Q: What surface does the binder cover on its target, a DUF2383 domain-containing protein from Roseobacteraceae?

A: It covers a mostly helical face, where small and hydrophobic side chains lie among charged ones, many of them acidic. All structures and outcomes here are computed, and none is confirmed by experiment.

Q: The binder is an antibody Fv, numbered sequentially along each chain.

Target: MTDPQPVSASDDQLSTLQDLLSRSAETHAWFEEMAEKAEPDFRHVALKFRGLHVEQCDRITAIMTALGGEPDRSGGVRAAVNRTSVSLRSLFEEIDDDMMSAVEDAEAQLLAEFDAALSSLAPSRYRDELEQMKGELVTLLSEEPGDA

Starting heavy and light chains: VH: DVQLQESGPSLVKPSQTLSLTCSVTGDSVSNGVGSWIRKFPGNRLEYMGYVASNGYAYYNPSLKSRISITRDTSKNQYYLDLNSVTTEDTATYYCANNYSMYWGQGTLVTVSA VL: DIVLTQSPATLSVTPGNSVSLSCRASQSVEAALHWYQQKSHESPRLLIKFTKSLNSGIPSRFSGSGSGTDFTLSINSVETEDFGMYFCQQLNPPPYTFGGGTKLEIK

Structure prediction before any mutation:
């Protein structure tokens, strides 16, 4: 009995992490589709976000496993595929300013899932890792101006 | 276009519960994050809390035992309940999206005997 | 809670001149800082997202800079429509606290 929080998590905490993982996987798939279909000028932005999200999905999976959970990325990907085709079609028809705004709206939903997970977890190195991931996402958003 | 609009009483008596509704059009609350912010006389803004797309709610610790933020996805609305109000809760109340930054017009609520 | 300290409290400027508004956080919020303008009887208007990202429809005379604990909103060639209150808000971690505001008034 050496730390205030053991290396395991409650069912409620694991459920919050699963919601975060599902949203991350959905967001990764959304950017995968965007990278395939976006105008060349925007594709590099989509690839940067895709790269971040695939890495973060891997890190969240590892955290859930370390905390005794059974991570599942497949549901989020299937949901993203179904929604993404409709959303991207609408986005490409409404050109320019909406593309980066759509990115920021999608990321805002994921940032809120990070905050939900951070609020549910006790202090630990795993919570610190999630906080770092949130910071990485915020930093990338600040590097890609909304007015381009 | 996303629009948010607050509704509810403009006058509430001390010790009662303040209940406000945020009606959303142009987006679904099932996919969004609804926040409540209030502005006191003297231009001080206070973040009250949010309800996330998965139904998880966060509350500012300063309001902890008095606040509830909920949603109804079928009506496409967010709700704020603030219990046991005092005159210090007199403020303009706003609903807004987290990070996406669409704000309602605000509704002034006065707490007075 | 993260305390955001805005300075100056009031800034008087002649239209055409440039100004900088400061927001200092009590601990690092990385780049999670937004800037708002609020005119009398209006809702806050988002100007800058995530320290530097100009919100859609905001004039390019507005810009943001900084990181960690020290942040600046700059307005090049202030116009008469720019007067009002300016607030910063941090978004890491919750609660997403606001600064006390800077009143920009026309000299």
């Amino acid at each position: 009995m050496t730390d205030p929080q053991p290396v395991s998590a409650s069912d409620d905490q694991l459920s919050t992490l699963q919601d975060l993982l599902s949203r991350s996987a959905e967001t990764h798939a959304w950017f995968e589709e965007m990278a395939e279909k976006a105008e060349p000028d925007f594709r590099h932005v989509a690839l940067k976000f895709r790269g971040l999200h695939v890495e973060q999905c891997d890190r969240i999976t590892a955290i859930m496993t370390a905390l005794g959970g059974e991570p599942d990325r497949s549901g989020g990907v299937r949901a993203a595929v179904n929604r993404t085709s409709v959303s991207l079609r609408s986005l490409f028809e409404e050109i320019d300013d909406d593309m980066m705004s759509a990115v920021e709206d999608a990321e805002a939903q994921l940032l809120a899932e990070f905050d939900a997970a951070l609020s549910s977890l006790a202090p630990s190195r795993y919570r610190d890792e999630l906080e770092q991931m949130k910071g990485e996402l915020v930093t990338l958003l600040s590097e890609e101006p909304g007015d381009a | 276009d996303v629009q948010l609009q607050e509704s509810g009483p403009s006058l509430v008596k001390p010790s009662q519960t303040l209940s406000l509704t945020c009606s959303v059009t142009g987006d679904s609350v099932s996919n969004g994050v609804g926040s409540w912010i209030r502005k006191f006389p003297g231009n001080r803004l206070e973040y009250m809390g949010y309800v996330a797309s998965n139904g998880y709610a966060y509350y500012n610790p300063s309001l902890k035992s008095r606040i509830s933020i909920t949603r109804d996805t079928s009506k496409n609305q967010y709700y704020l309940d603030l219990n046991s109000v005092t005159t210090e809760d007199t403020a303009t109340y706003y609903c807004a999206n987290n990070y996406s930054m669409y704000w309602g017009q605000g509704t002034l609520v006065t707490v007075s005997a | 809670d993260i305390v955001l300290t805005q300075s100056p409290a009031t800034l008087s400027v002649t239209p055409g001149n440039s100004v900088s508004l400061s927001c200092r956080a009590s601990q690092s919020v990385e780049a999670a800082l937004h800037w708002y303008q609020q005119k009398s009887h209006e809702s806050p208007r988002l100007l800058i997202k995530f320290t530097k990202s100009l919100n859609s429809g905001i004039p390019s005379r507005f810009s943001g800079s900084g990181s960690g604990t020290d942040f600046t909103l700059s307005i090049n060639s202030v116009e008469t429509e720019d007067f009002g209150m300016y607030f910063c808000q941090q978004l890491n971690p919750p609660p997403y606290t606001f600064g006390g505001g800077t009143k920009l008034e026309i000299k």

Does light Phe50Leu/Ser56Val, both in CDR-L2, gain or lose affinity relative to the start?

A: It loses a great deal of predicted affinity, so the start remains the incumbent. Light Phe50 rests against target Leu111, Val138 and Leu141, while light Ser56 has no lasting contact. The mutant cannot be placed reliably. Leucine may cover that hydrophobic patch less well than a ring, but the two mutations cannot be separated.

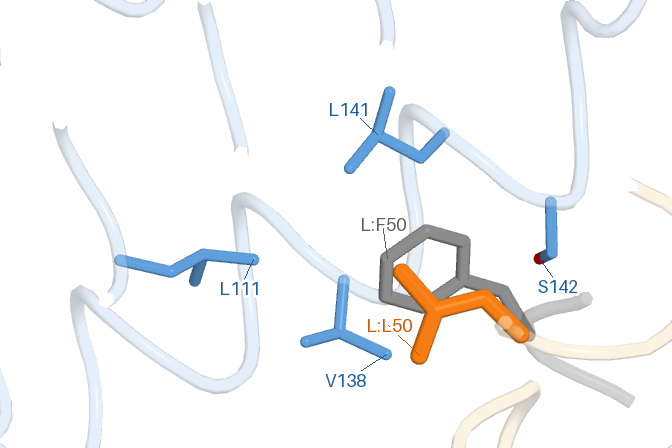
Light Phe50Leu near target Leu111, Val138, Leu141 and Ser142, with the old side chain gray, the new one orange and target residues blue. In every panel, a dashed line is a polar contact in that particular model; the text goes by what most predictions agree on, which may be fewer bonds.

Q: Does heavy Tyr56Lys, in CDR-H2, bind more tightly or more loosely than the incumbent?

A: Far more loosely, by prediction, and it is dropped. The tyrosine lies against target Ala116 and Ser119, whereas the lysine design has no dependable pose. These small residues probably suit a flat ring better than a flexible, charged chain.

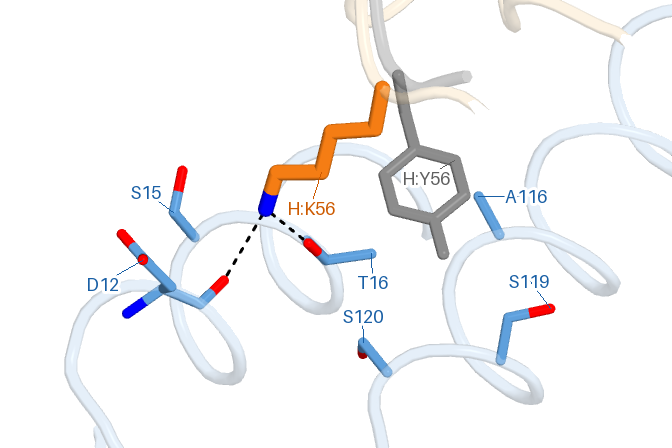
Heavy Tyr56Lys with nearby target residues, including Ala116, Ser119 and Ser120.

Q: Is light Ser53Arg, in CDR-L2, likely to harm binding?

A: No, it is predicted to help, and it becomes the incumbent. The serine hydrogen-bonds to target Glu104 and the Gly146 backbone and touches Pro145. Arginine forms a salt bridge with Glu104, lies against Met100 and Glu144, and hydrogen-bonds to the backbone of Leu141 and Glu144. Its length and positive charge appear to suit this acidic spot, where a target helix runs into a loop.

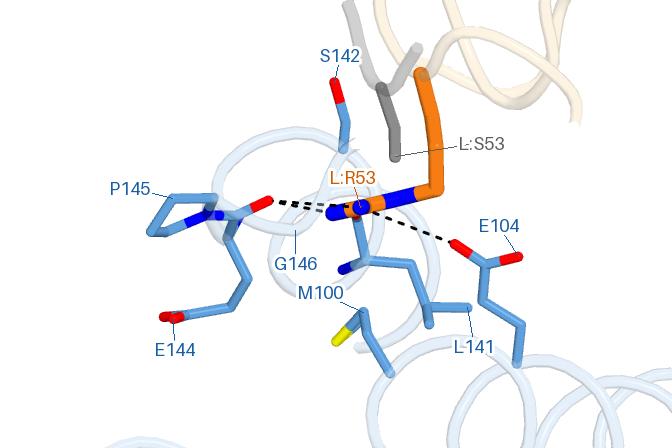
Light Ser53Arg among target residues including Met100, Glu104, Leu141 and Glu144.

Q: Would swapping the incumbent for light Leu91Val, in CDR-L3, improve our hit?

A: No, it is a predicted setback and is not kept. The backbone of light Leu91 hydrogen-bonds to target Lys134, but valine only grazes that residue. Since the bond belongs to the backbone, the side chain may matter through how it positions the loop.

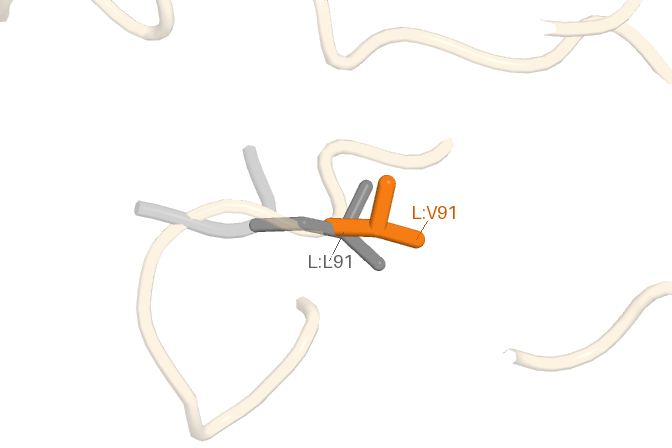
Light Leu91Val, with no target residue close enough to be drawn.

Q: Will light Tyr96Asn, also in CDR-L3, let the binder engage the target more strongly?

A: No, less strongly in the model, so the incumbent stays. The tyrosine hydrogen-bonds to target Asp115, while asparagine keeps no consistent contact. It can donate hydrogen bonds too, but is probably too short to reach.

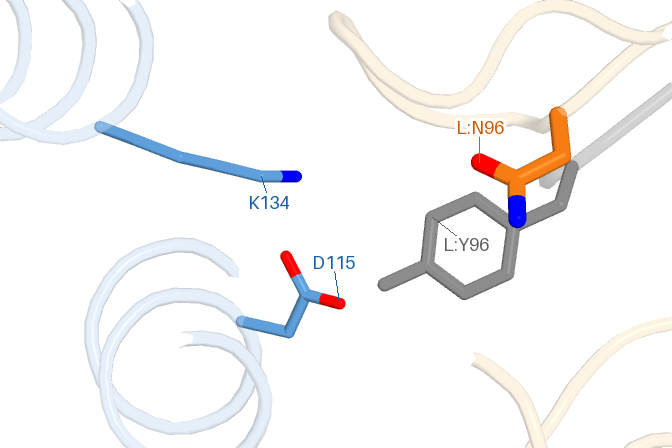
Light Tyr96Asn beside target Asp115 and Lys134.

Q: Does heavy Tyr56Phe with light Leu91Trp gain or lose affinity?

A: It loses predicted affinity and is set aside. In the incumbent, heavy Tyr56 touches target Ala116, Ser119 and Ser120 and hydrogen-bonds to the Ser119 backbone. Phenylalanine, lacking the hydroxyl, retains only Ala116. Light Trp91 preserves the backbone bond to target Lys134. The missing hydroxyl is a plausible cause, though the bulky tryptophan could also contribute.

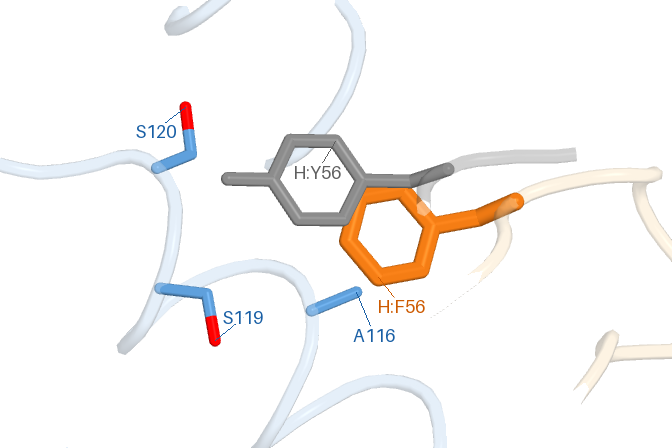
Heavy Tyr56Phe beside target Ala116, Ser119 and Ser120.

Q: Does light Leu91Asp bind more tightly or more loosely?

A: Much more loosely, according to the prediction, and it is discarded. Leucine makes its backbone bond to target Lys134, but the aspartate design has no trustworthy placement. A negative charge might seem a match for lysine, yet this side chain may be needed for packing within the antibody. The contacts do not settle it.

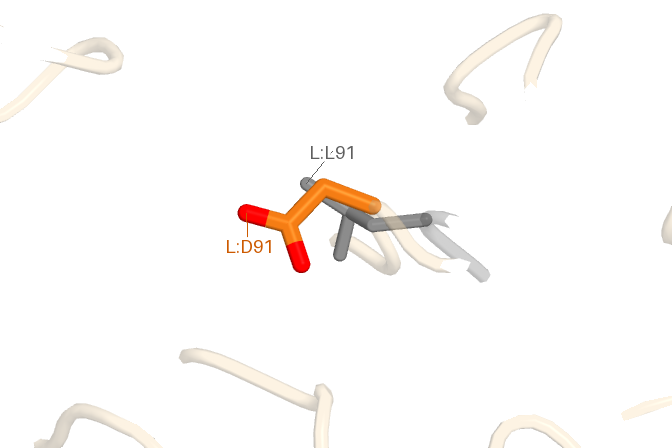
Light Leu91Asp, with no target residue near enough to appear.

Q: Is light Arg53Met/Pro94Thr, in CDR-L2 and CDR-L3, likely to be harmful?

A: Yes, it is predicted to be very harmful, and the incumbent stands. Light Arg53 supplies the salt bridge to target Glu104 and bonds to the target backbone, while light Pro94 only brushes target Ser119. No reliable complex emerges for the mutant. Methionine is long but cannot replace those polar interactions, and losing proline may also reshape CDR-L3, so either could be responsible.

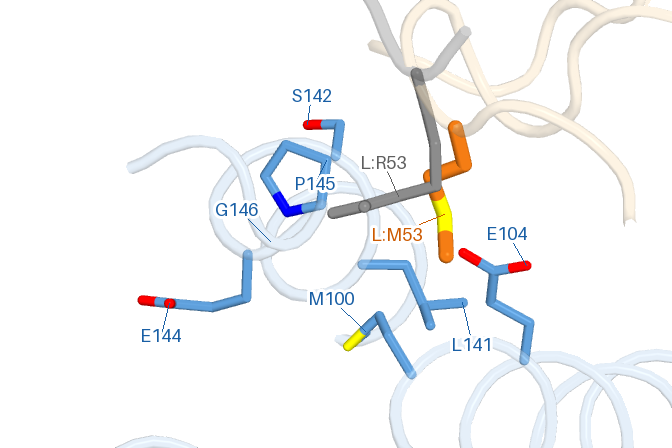
Light Arg53Met among target residues including Met100, Glu104, Leu141 and Glu144.

Q: Would moving to light Tyr96Glu be an improvement?

A: No, it is a large predicted setback and goes no further. Tyrosine's hydrogen bond to target Asp115 gives way to an uncertain pose. Glutamate would put a negative charge near that aspartate, so repulsion is a reasonable inference.

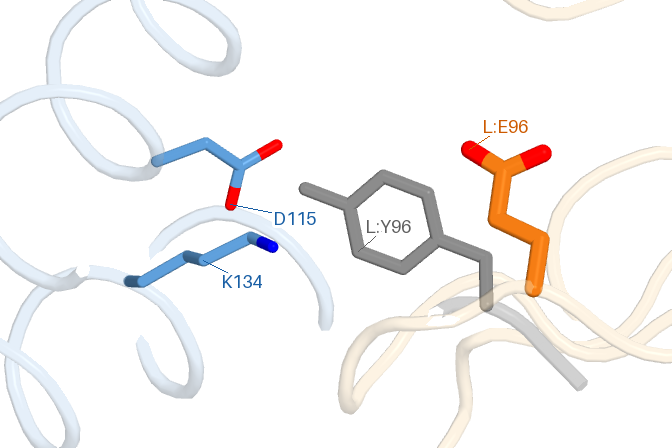
Light Tyr96Glu beside target Asp115 and Lys134.

Q: Will light Asn92Phe, in CDR-L3, make the binder engage more strongly?

A: Yes, it is expected to bind more strongly, and it becomes the incumbent. Asparagine touches only target Lys134. Phenylalanine spreads across Glu131, Lys134 and Gly135, and its backbone hydrogen-bonds to Lys134. Light Tyr96 also gains a bond to that lysine, although some contacts elsewhere drop out. Glycine's lack of a side chain probably leaves room for the ring to lie against the helix.

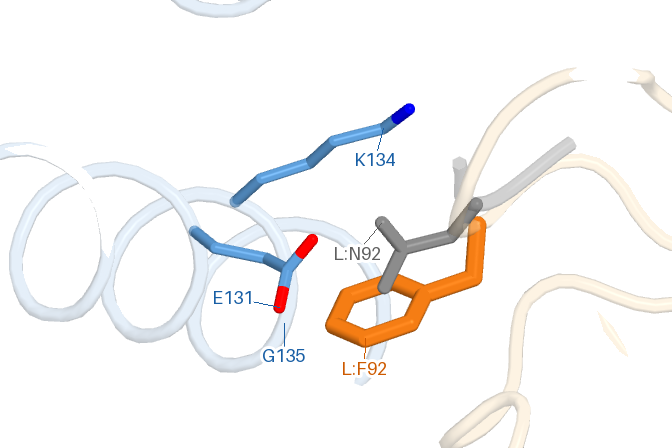
Light Asn92Phe beside target Glu131, Lys134 and Gly135.

Q: Does heavy Val33Asp in CDR-H1, with light Pro93Tyr in CDR-L3, gain or lose affinity?

A: It gains predicted affinity, and both mutations join the incumbent. Heavy Asp33 sits against target Ala112, as valine does. Light Tyr93 packs against target Glu131, which proline hardly reaches. Elsewhere, heavy Met101 and Tyr102 pick up target Asp105 and the heavy Asn31 backbone bonds to target Arg23, while a few other contacts fade. This suggests a small shift across the interface, and neither mutation can take the credit alone.

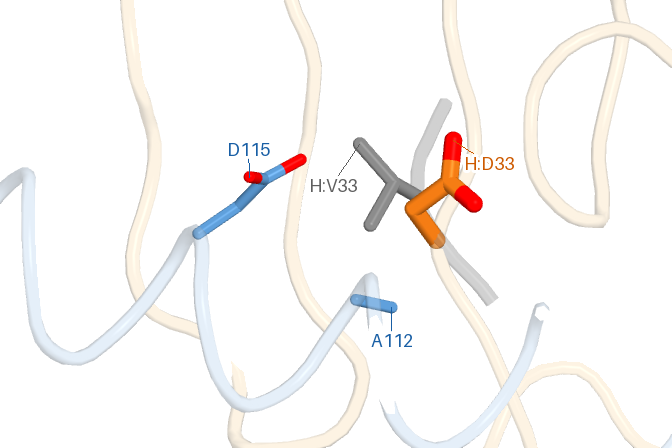
Heavy Val33Asp beside target Ala112 and Asp115.

Q: Does heavy Gly32Ser/Ala52Thr, in CDR-H1 and CDR-H2, bind more tightly or more loosely?

A: Neither. It is predicted to bind about as well, and the incumbent stays. Heavy position 32 trades a faint contact with target Ala112 for one with Gln109, and heavy Thr52 touches target Ala116 just as alanine does. The added hydroxyls find no new partners, which may explain the lack of gain.

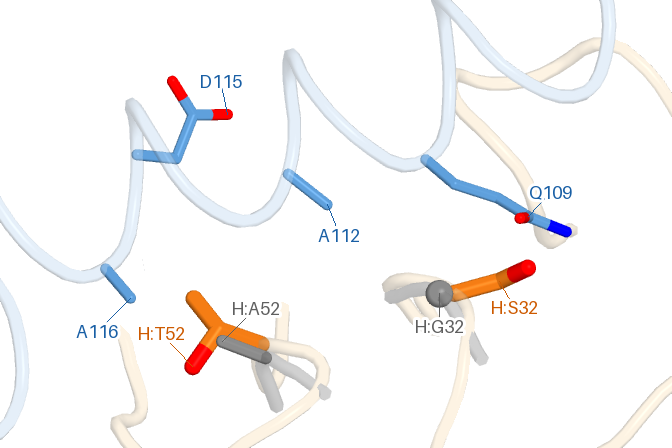
Heavy Gly32Ser/Ala52Thr near target Gln109, Ala112, Asp115 and Ala116.

Q: Is light Tyr96His likely to harm binding?

A: No, it is predicted to be neutral, so tyrosine is retained. Tyrosine bonds to target Asp115 and Lys134. Histidine keeps only the Asp115 bond, while heavy Asn98 and Tyr99 gain contacts that may compensate. Set beside asparagine and glutamate, this suggests the position needs a donor that can reach Asp115.

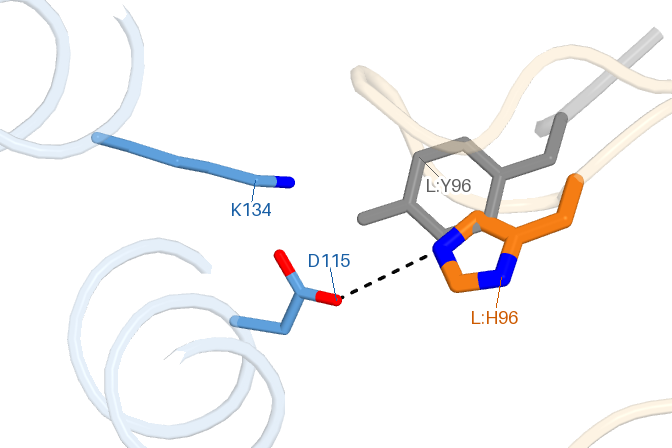
Light Tyr96His beside target Asp115 and Lys134.

Q: Would swapping in light Ala31Ser/Ala32Thr, in CDR-L1, improve our hit?

A: No, it is a predicted setback, and the alanines stay. Both rest against target Val138. Threonine keeps that contact, but serine only skims Val138 and Ser142, and light Phe50 loses its own contact with Val138. Larger, more polar side chains may disturb this hydrophobic spot, though neither mutation is tested alone.

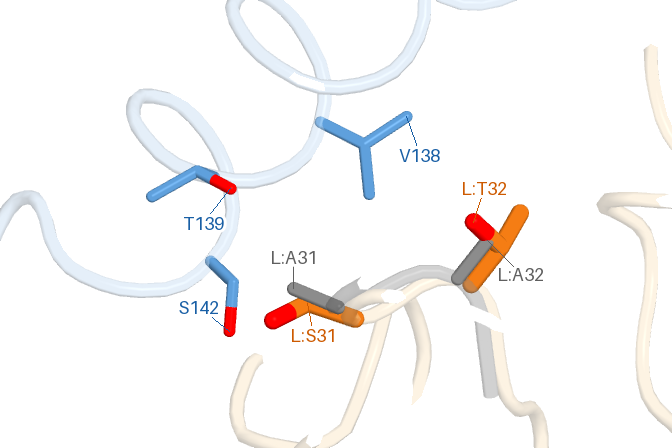
Light Ala31Ser/Ala32Thr near target Val138, Thr139 and Ser142.

Q: Which design is best overall?

A: It is the one with heavy Val33Asp and light Ser53Arg/Asn92Phe/Pro93Tyr. It is predicted to bind far better than the start, and its interface is modelled with confidence.

Final heavy and light chains: VH: DVQLQESGPSLVKPSQTLSLTCSVTGDSVSNGDGSWIRKFPGNRLEYMGYVASNGYAYYNPSLKSRISITRDTSKNQYYLDLNSVTTEDTATYYCANNYSMYWGQGTLVTVSA VL: DIVLTQSPATLSVTPGNSVSLSCRASQSVEAALHWYQQKSHESPRLLIKFTKRLNSGIPSRFSGSGSGTDFTLSINSVETEDFGMYFCQQLFYPPYTFGGGTKLEIK

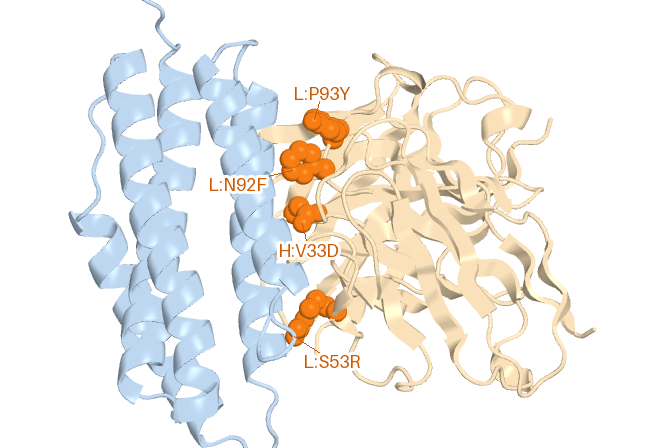
The whole final complex, with the target pale blue, the binder pale orange and side chains that differ from the start as orange spheres.

Q: What does this target want from a binder?

A: The predictions favor arginine at light 53, to pair with target Glu104 and bond to the nearby loop backbone. They favor phenylalanine at light 92, lying over target Lys134 and Gly135, and tyrosine or histidine at light 96, donating a hydrogen bond to target Asp115. Leucine is preferred at light 91, as is tyrosine at heavy 56 against target Ser119 and Ser120.

With support only from paired mutations, they also favor phenylalanine at light 50 on the target's Leu111, Val138 and Leu141 patch, alanines at light 31 and 32, and heavy Asp33 together with light Tyr93.

They argue most strongly against acidic side chains at light 91 or 96 and lysine at heavy 56. Valine at light 91 and a donor as short as asparagine at light 96 are also best avoided.